# Tuning a minibinder against a Ferrimicrobium sigma factor

The target is the ECF RNA polymerase sigma-E factor from Ferrimicrobium.

Target sequence: MLEERKGRFDALYRSTRAKILAYALRRVPSTEDAADVLAETFTIAWRRLDQVPEGDGALLWLYGVARNVIRNDLRSRQRRSQLMGRIARHVPEAKWSVVARDEERLVALACLQGLHEDDQEVLMLTAWEGLAPVAVAKVLACSPGAARARIHRARRRLDQAILAANTDAGNRHTAATRGPEPSRADVFTNDPKGDKA

Starting binder: GKSEFQKKAEKIVEETKKELREFHEKNGGKPSPRDFFHIYDEGAKKLNALKVKSKEDADIRELSKDAAKDSMKKLMRKMLQ

Modelled complex:
Amino acid sequence: MLEERKGRFDALYRSTRAKILAYALRRVPSTEDAADVLAETFTIAWRRLDQVPEGDGALLWLYGVARNVIRNDLRSRQRRSQLMGRIARHVPEAKWSVVARDEERLVALACLQGLHEDDQEVLMLTAWEGLAPVAVAKVLACSPGAARARIHRARRRLDQAILAANTDAGNRHTAATRGPEPSRADVFTNDPKGDKA
Amino acid sequence: GKSEFQKKAEKIVEETKKELREFHEKNGGKPSPRDFFHIYDEGAKKLNALKVKSKEDADIRELSKDAAKDSMKKLMRKMLQ
């Protein structure tokens, strides 16, 4: 029983630890903080191993635990403000649009940071954790319909913030002829192309 | 002095820290992470089993669990390097 429990935990840890570490790295200011989130998340998973779902649900359960660990540990918006530089560094290059410029990436990240925390999280879960709406629903403990609505609204709010930022820049700098079709939301492509098969 | 509760809690914490360190050293700095979680959890169970008669006892218990957890976290950070 203890030996079987250890075997189940080892399998869970090996299959999920890299993804949980990456999740934490995208949301906390330092690698030490991310290591602590990892340790805390798996301490909880060991204690509650009988409650961890089998199969693909295990990772989503762990994302939910890690999210709660991070939220309980957060002391200020300043830590969240420091995330934007880290997000750019820990997002694989294949997740950025090939045509996106560094300036467009920076504007999109700044706009993302200005959104409500809940909107930020649903966008990150879809864009960087690569979760479909049903999986997002499981992480956030809400219905699939609610998750779809939240994702849709968050994307609209991001698009509106990006448009507003570009309009302000255009008005101040008399930049007359920007292209008529900037696809700012495409900077956060969910396409896993360029990844291993 | 220290209360009987505090003496018992400190002994459990020191034994837990010792087990964590010894397991780390035994495996050449590459122990299985599950053993760290198991060793910590067993120490926490022993602390939780102590009979709490006051708020001071409960506070000491929680501080003791935190001290053992900090030791585990430090070793986990070394593993990730």

However plausible they look, the structures and binding effects described here were computed, not measured.

## 1. R34D

With R34D, the binder ranked far below the starting design in predicted binding. On binder helix 2, R34 had lain against the target's K6 and F9 and formed a salt bridge with D10. The variant could not be placed reliably, perhaps because aspartate repelled D10. The starting design remained the incumbent.

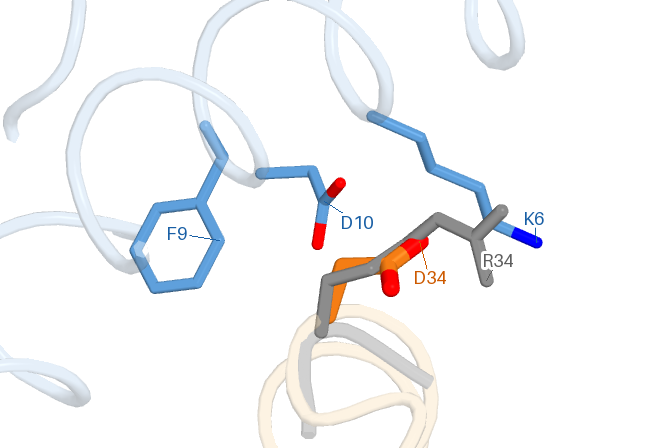
R34D beside target K6, F9 and D10, with the old side chain gray, the new one orange and target residues blue. Only one of the repeated predictions is pictured each time, with dashes for its possible hydrogen bonds; a bond that most other predictions lack is treated as absent in the text.

## 2. M76H

The predicted effect of M76H on binding was strongly positive. On binder helix 3, methionine had touched only the target's A39. Histidine kept that contact, reached L38 and hydrogen-bonded to Y13, suggesting that a ring with polar nitrogens suited this mix of nonpolar surface and tyrosine hydroxyl. M76H was carried forward.

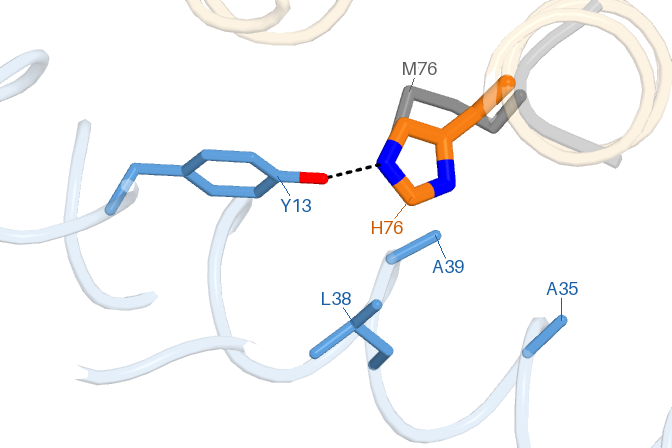
M76H with target Y13, A35, L38 and A39.

## 3. F37V

As for F37V, predicted binding suffered. From binder helix 2, phenylalanine had filled a largely hydrophobic pocket lined by the target's F9, Y13, A39, F42, T43 and W46. Valine retained only T43 and W46, and was probably too short to span the site.

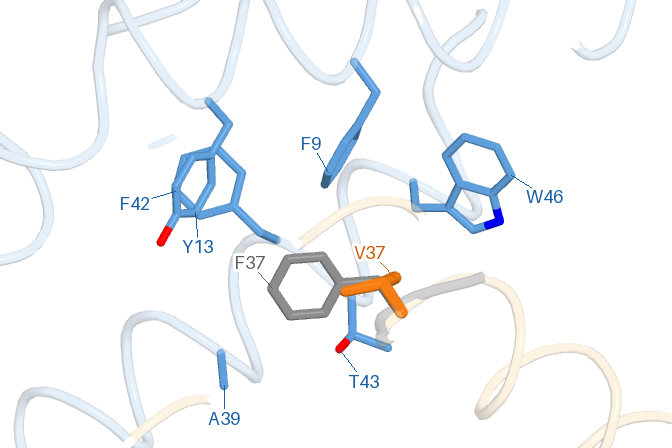
F37V with target F9, Y13, A39, F42, T43 and W46.

## 4. R34K/F37L

Once R34K/F37L was built in, the binder was predicted to be a far looser partner. Lysine stayed near the target's K6, F9 and D10 but lost the salt bridge and a contact with W46, while leucine fell short of Y13 and A39. Both mutations were chemically conservative, yet either could have done the damage.

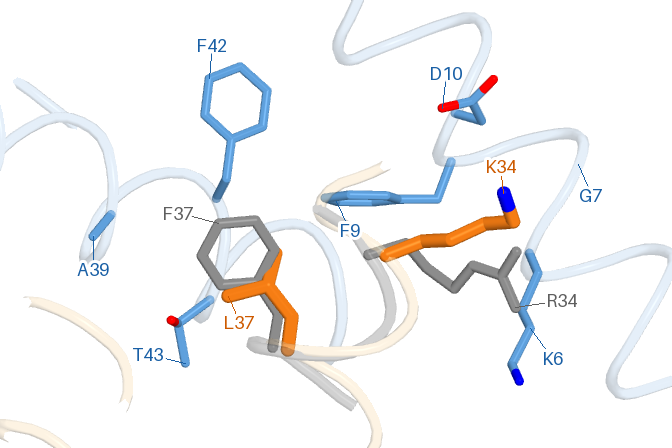
R34K/F37L with target residues including K6, F9, D10 and F42.

## 5. F37Y/R77L

In the F37Y/R77L variant, the binder's modelled hold was much weaker, and no reliable bound arrangement emerged. Tyrosine added a hydroxyl to a closely surrounded ring, and leucine could not replace the salt bridge from R77, on binder helix 3, to the target's D36. Their separate costs were unclear.

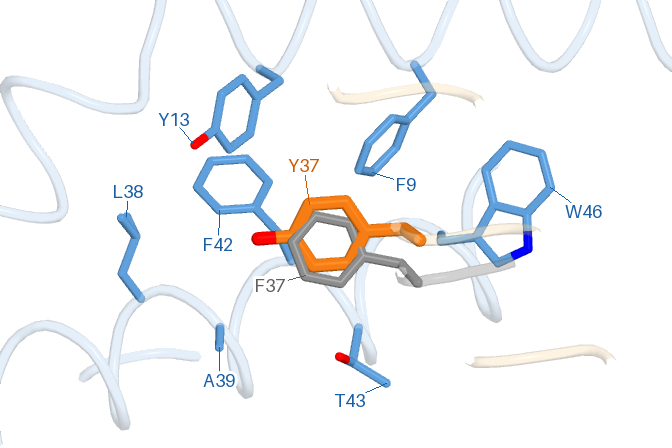
F37Y with target residues including F9, Y13, F42 and W46.

## 6. H76N/L80F

When it came to H76N/L80F, computed binding got worse. Asparagine hydrogen-bonded to the backbone of the target's A35 but gave up Y13 and L38. Phenylalanine, a turn further along helix 3, kept its own L38 contact and added target L21 and A35. That wider reach may not have made up for losing the histidine.

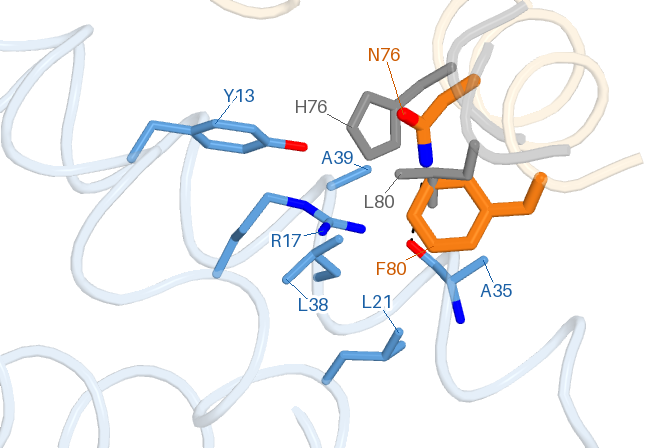
H76N/L80F with target Y13, R17, L21, A35, L38 and A39.

## 7. S32N/F37L

With S32N/F37L, predicted binding fell far below the incumbent's. The binder's loop residue S32 had hydrogen-bonded to the target's D10, which asparagine merely grazed. Leucine at 37 lost target Y13, A39 and W46. An underfilled pocket was a likely contributor, though the loop mutation may also have mattered.

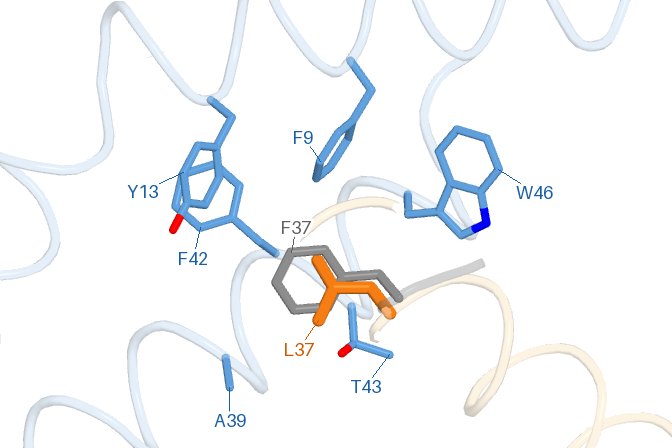
F37L with target F9, Y13, A39, F42, T43 and W46.

## 8. K73E

The computed effect of K73E on binding was strongly negative. K73, on binder helix 3, had formed a salt bridge with the target's E40. Glutamate instead put a negative charge near both D36 and E40, presumably turning attraction into repulsion.

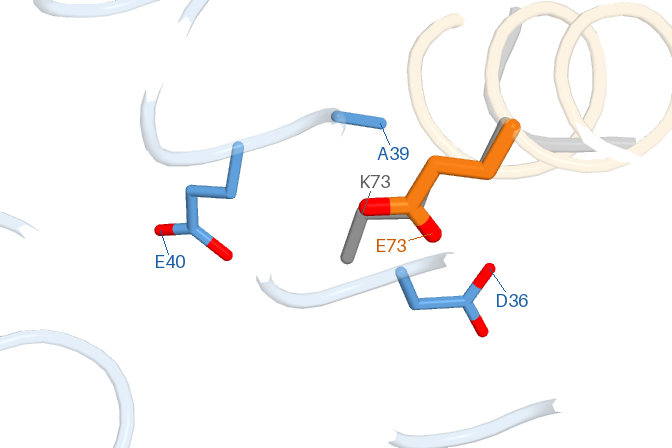
K73E with target D36, A39 and E40.

## 9. F23L/S71E

In the case of F23L/S71E, predicted binding improved greatly. Neither position, on binder helices 1 and 3 respectively, made lasting contact with the target before or after, so direct contacts did not explain the gain.

Elsewhere, binder P33 met target F9, the backbone of binder R34 hydrogen-bonded to target D10, and binder K73 settled against target E40. The helices may have shifted subtly, but neither mutation could be credited alone. Both joined M76H in the incumbent.

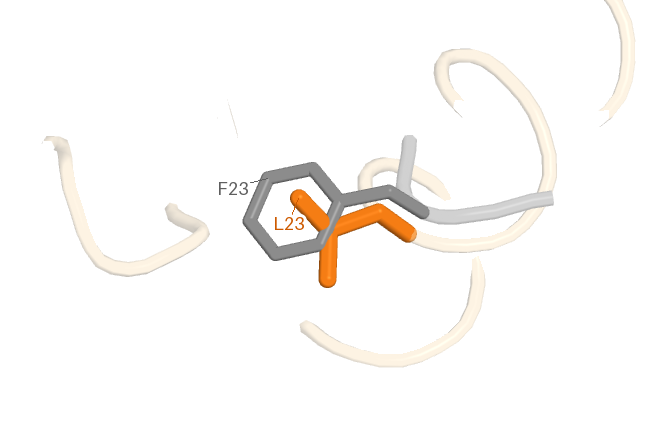
F23L, with no target residue close enough to be drawn.

## 10. S32R/H76I

With S32R/H76I engineered in, the target was expected to find the binder a much looser partner. Arginine gained a salt bridge to the target's D10, but isoleucine kept only A39, losing L38 and the Y13 hydrogen bond. A salt bridge between binder D41 and target R47 also disappeared. The losses apparently outweighed the new charge pair.

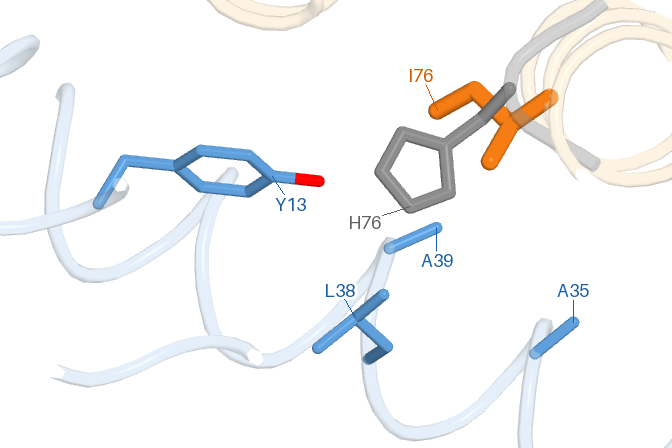
H76I with target Y13, A35, L38 and A39.

## 11. D66Y/K73Y

In the D66Y/K73Y variant, the binder's predicted grip was weaker. Position 66, on binder helix 3, had no persistent target contact in either form. Tyrosine at 73 lay against the target's D36 and A39 and replaced the E40 salt bridge with a hydrogen bond, plausibly a poor trade on such an acidic surface.

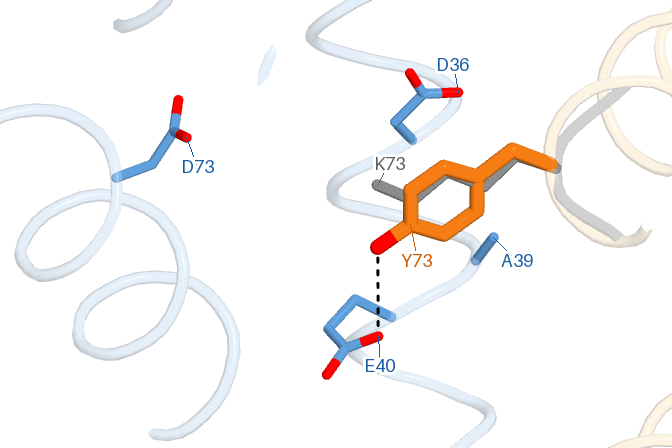
K73Y with target residues including D36, A39 and E40.

## 12. F37Y

When it came to F37Y alone, modelled binding got worse. Tyrosine preserved most of the pocket contacts but lost the target's Y13. Binder H76 also exchanged its hydrogen bond to Y13 for one to the backbone of target A35. A single added hydroxyl seemed enough to disturb both binder rings.

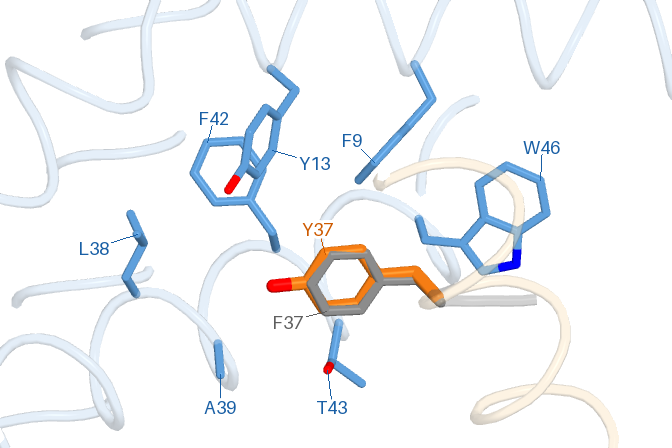
F37Y with target residues including Y13, L38, A39 and F42.

## 13. S32Y/R34Y

With S32Y/R34Y, the binder ranked below the incumbent in predicted binding. Tyrosine at 32 only brushed the target's D10 and R14. Tyrosine at 34 rested against target K6, F9 and W46 but lost both the salt bridge and the backbone hydrogen bond to D10. Leaving that aspartate poorly engaged may have caused the decline.

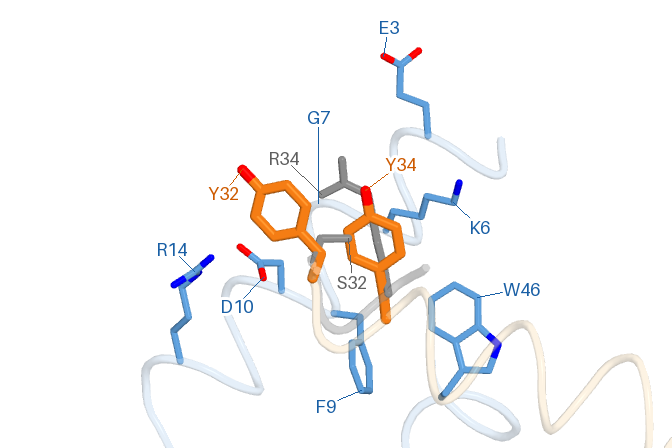
S32Y/R34Y with target residues including K6, F9, D10, R14 and W46.

## 14. H38Y

The predicted effect of H38Y on binding was roughly neutral. On binder helix 2, histidine had leaned on the target's W46. Tyrosine did so too and also reached L2 and K6, but these extra contacts brought no evident benefit, and the mutation was not kept.

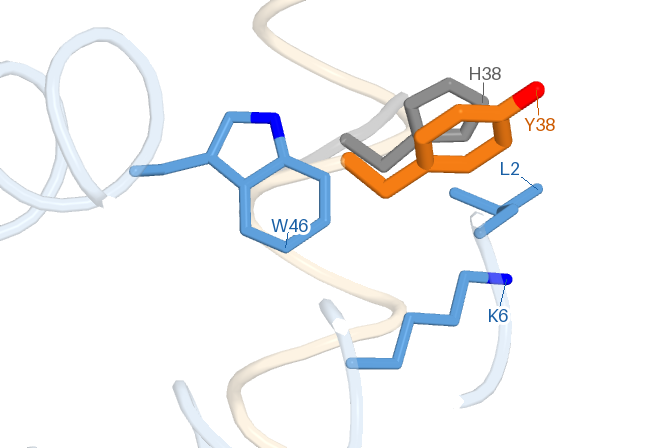
H38Y with target L2, K6 and W46.

## 15. F37I

As for F37I, computed binding suffered badly. Isoleucine lost the target's Y13 and A39, and the backbone hydrogen bond from binder R34 to target D10 also vanished. Hydrophobicity alone seemed insufficient without the shape and reach of a flat ring.

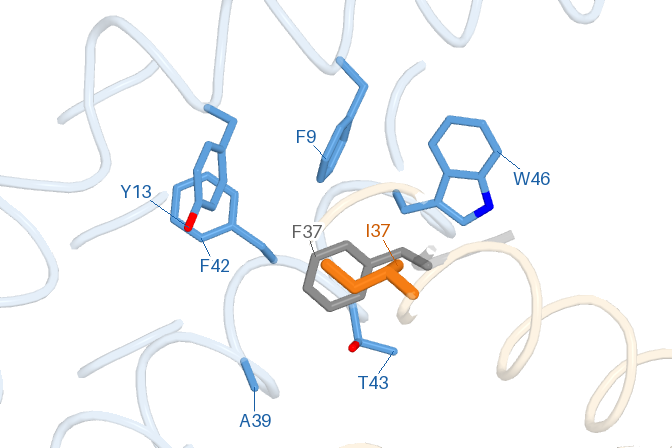
F37I with target F9, Y13, A39, F42, T43 and W46.

## 16. R34V/D35T

With R34V/D35T built in, the binder was predicted to be an essentially unchanged partner. Valine lost the salt bridge to the target's D10 but kept the backbone hydrogen bond and added F9 and W46. Binder D35 had only skimmed target K6, and threonine made no lasting contact. Nonpolar contact may have offset the lost charge pair. The incumbent stayed.

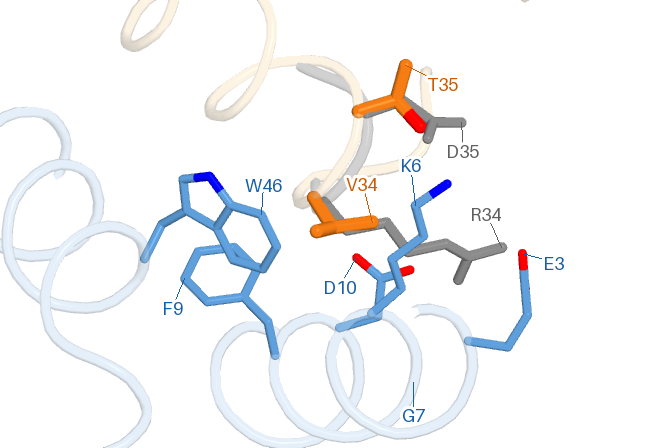
R34V/D35T with target E3, K6, G7, F9, D10 and W46.

## What this target wants from a binder

The best design overall carried F23L/S71E/M76H and ranked far above the start in predicted binding.

Final binder: GKSEFQKKAEKIVEETKKELRELHEKNGGKPSPRDFFHIYDEGAKKLNALKVKSKEDADIRELSKDAAKDEMKKLHRKMLQ

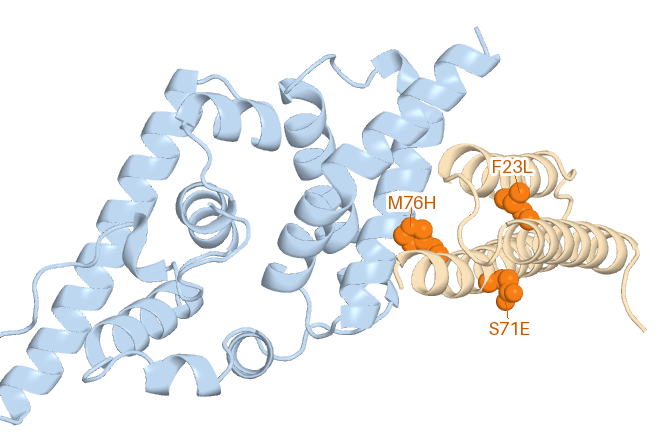
The final complex, with the target pale blue, the binder pale orange and the F23L/S71E/M76H side chains as orange spheres.

The predictions favor two binder rings meeting at the target's Y13: phenylalanine at 37, filling the hydrophobic pocket, and histidine at 76, supplying a hydrogen bond. Every variant that replaced either ring fared worse. At 37, aliphatic side chains and even tyrosine are best avoided.

Around this core, they favor positive charges at binder positions 73 and 77, facing the target's E40 and D36, although 77 was never changed alone. Binder P33 and L80 add nonpolar contact, and binder D41 pairs with target R47. Acidic side chains at binder positions 34 and 73 are strongly disfavored. Position 34 need not be positive, however, since valine was tolerated alongside D35T, and position 38 accepts histidine or tyrosine. Finally, the predictions favor keeping binder L23 and E71 together, even though neither steadily touches the target.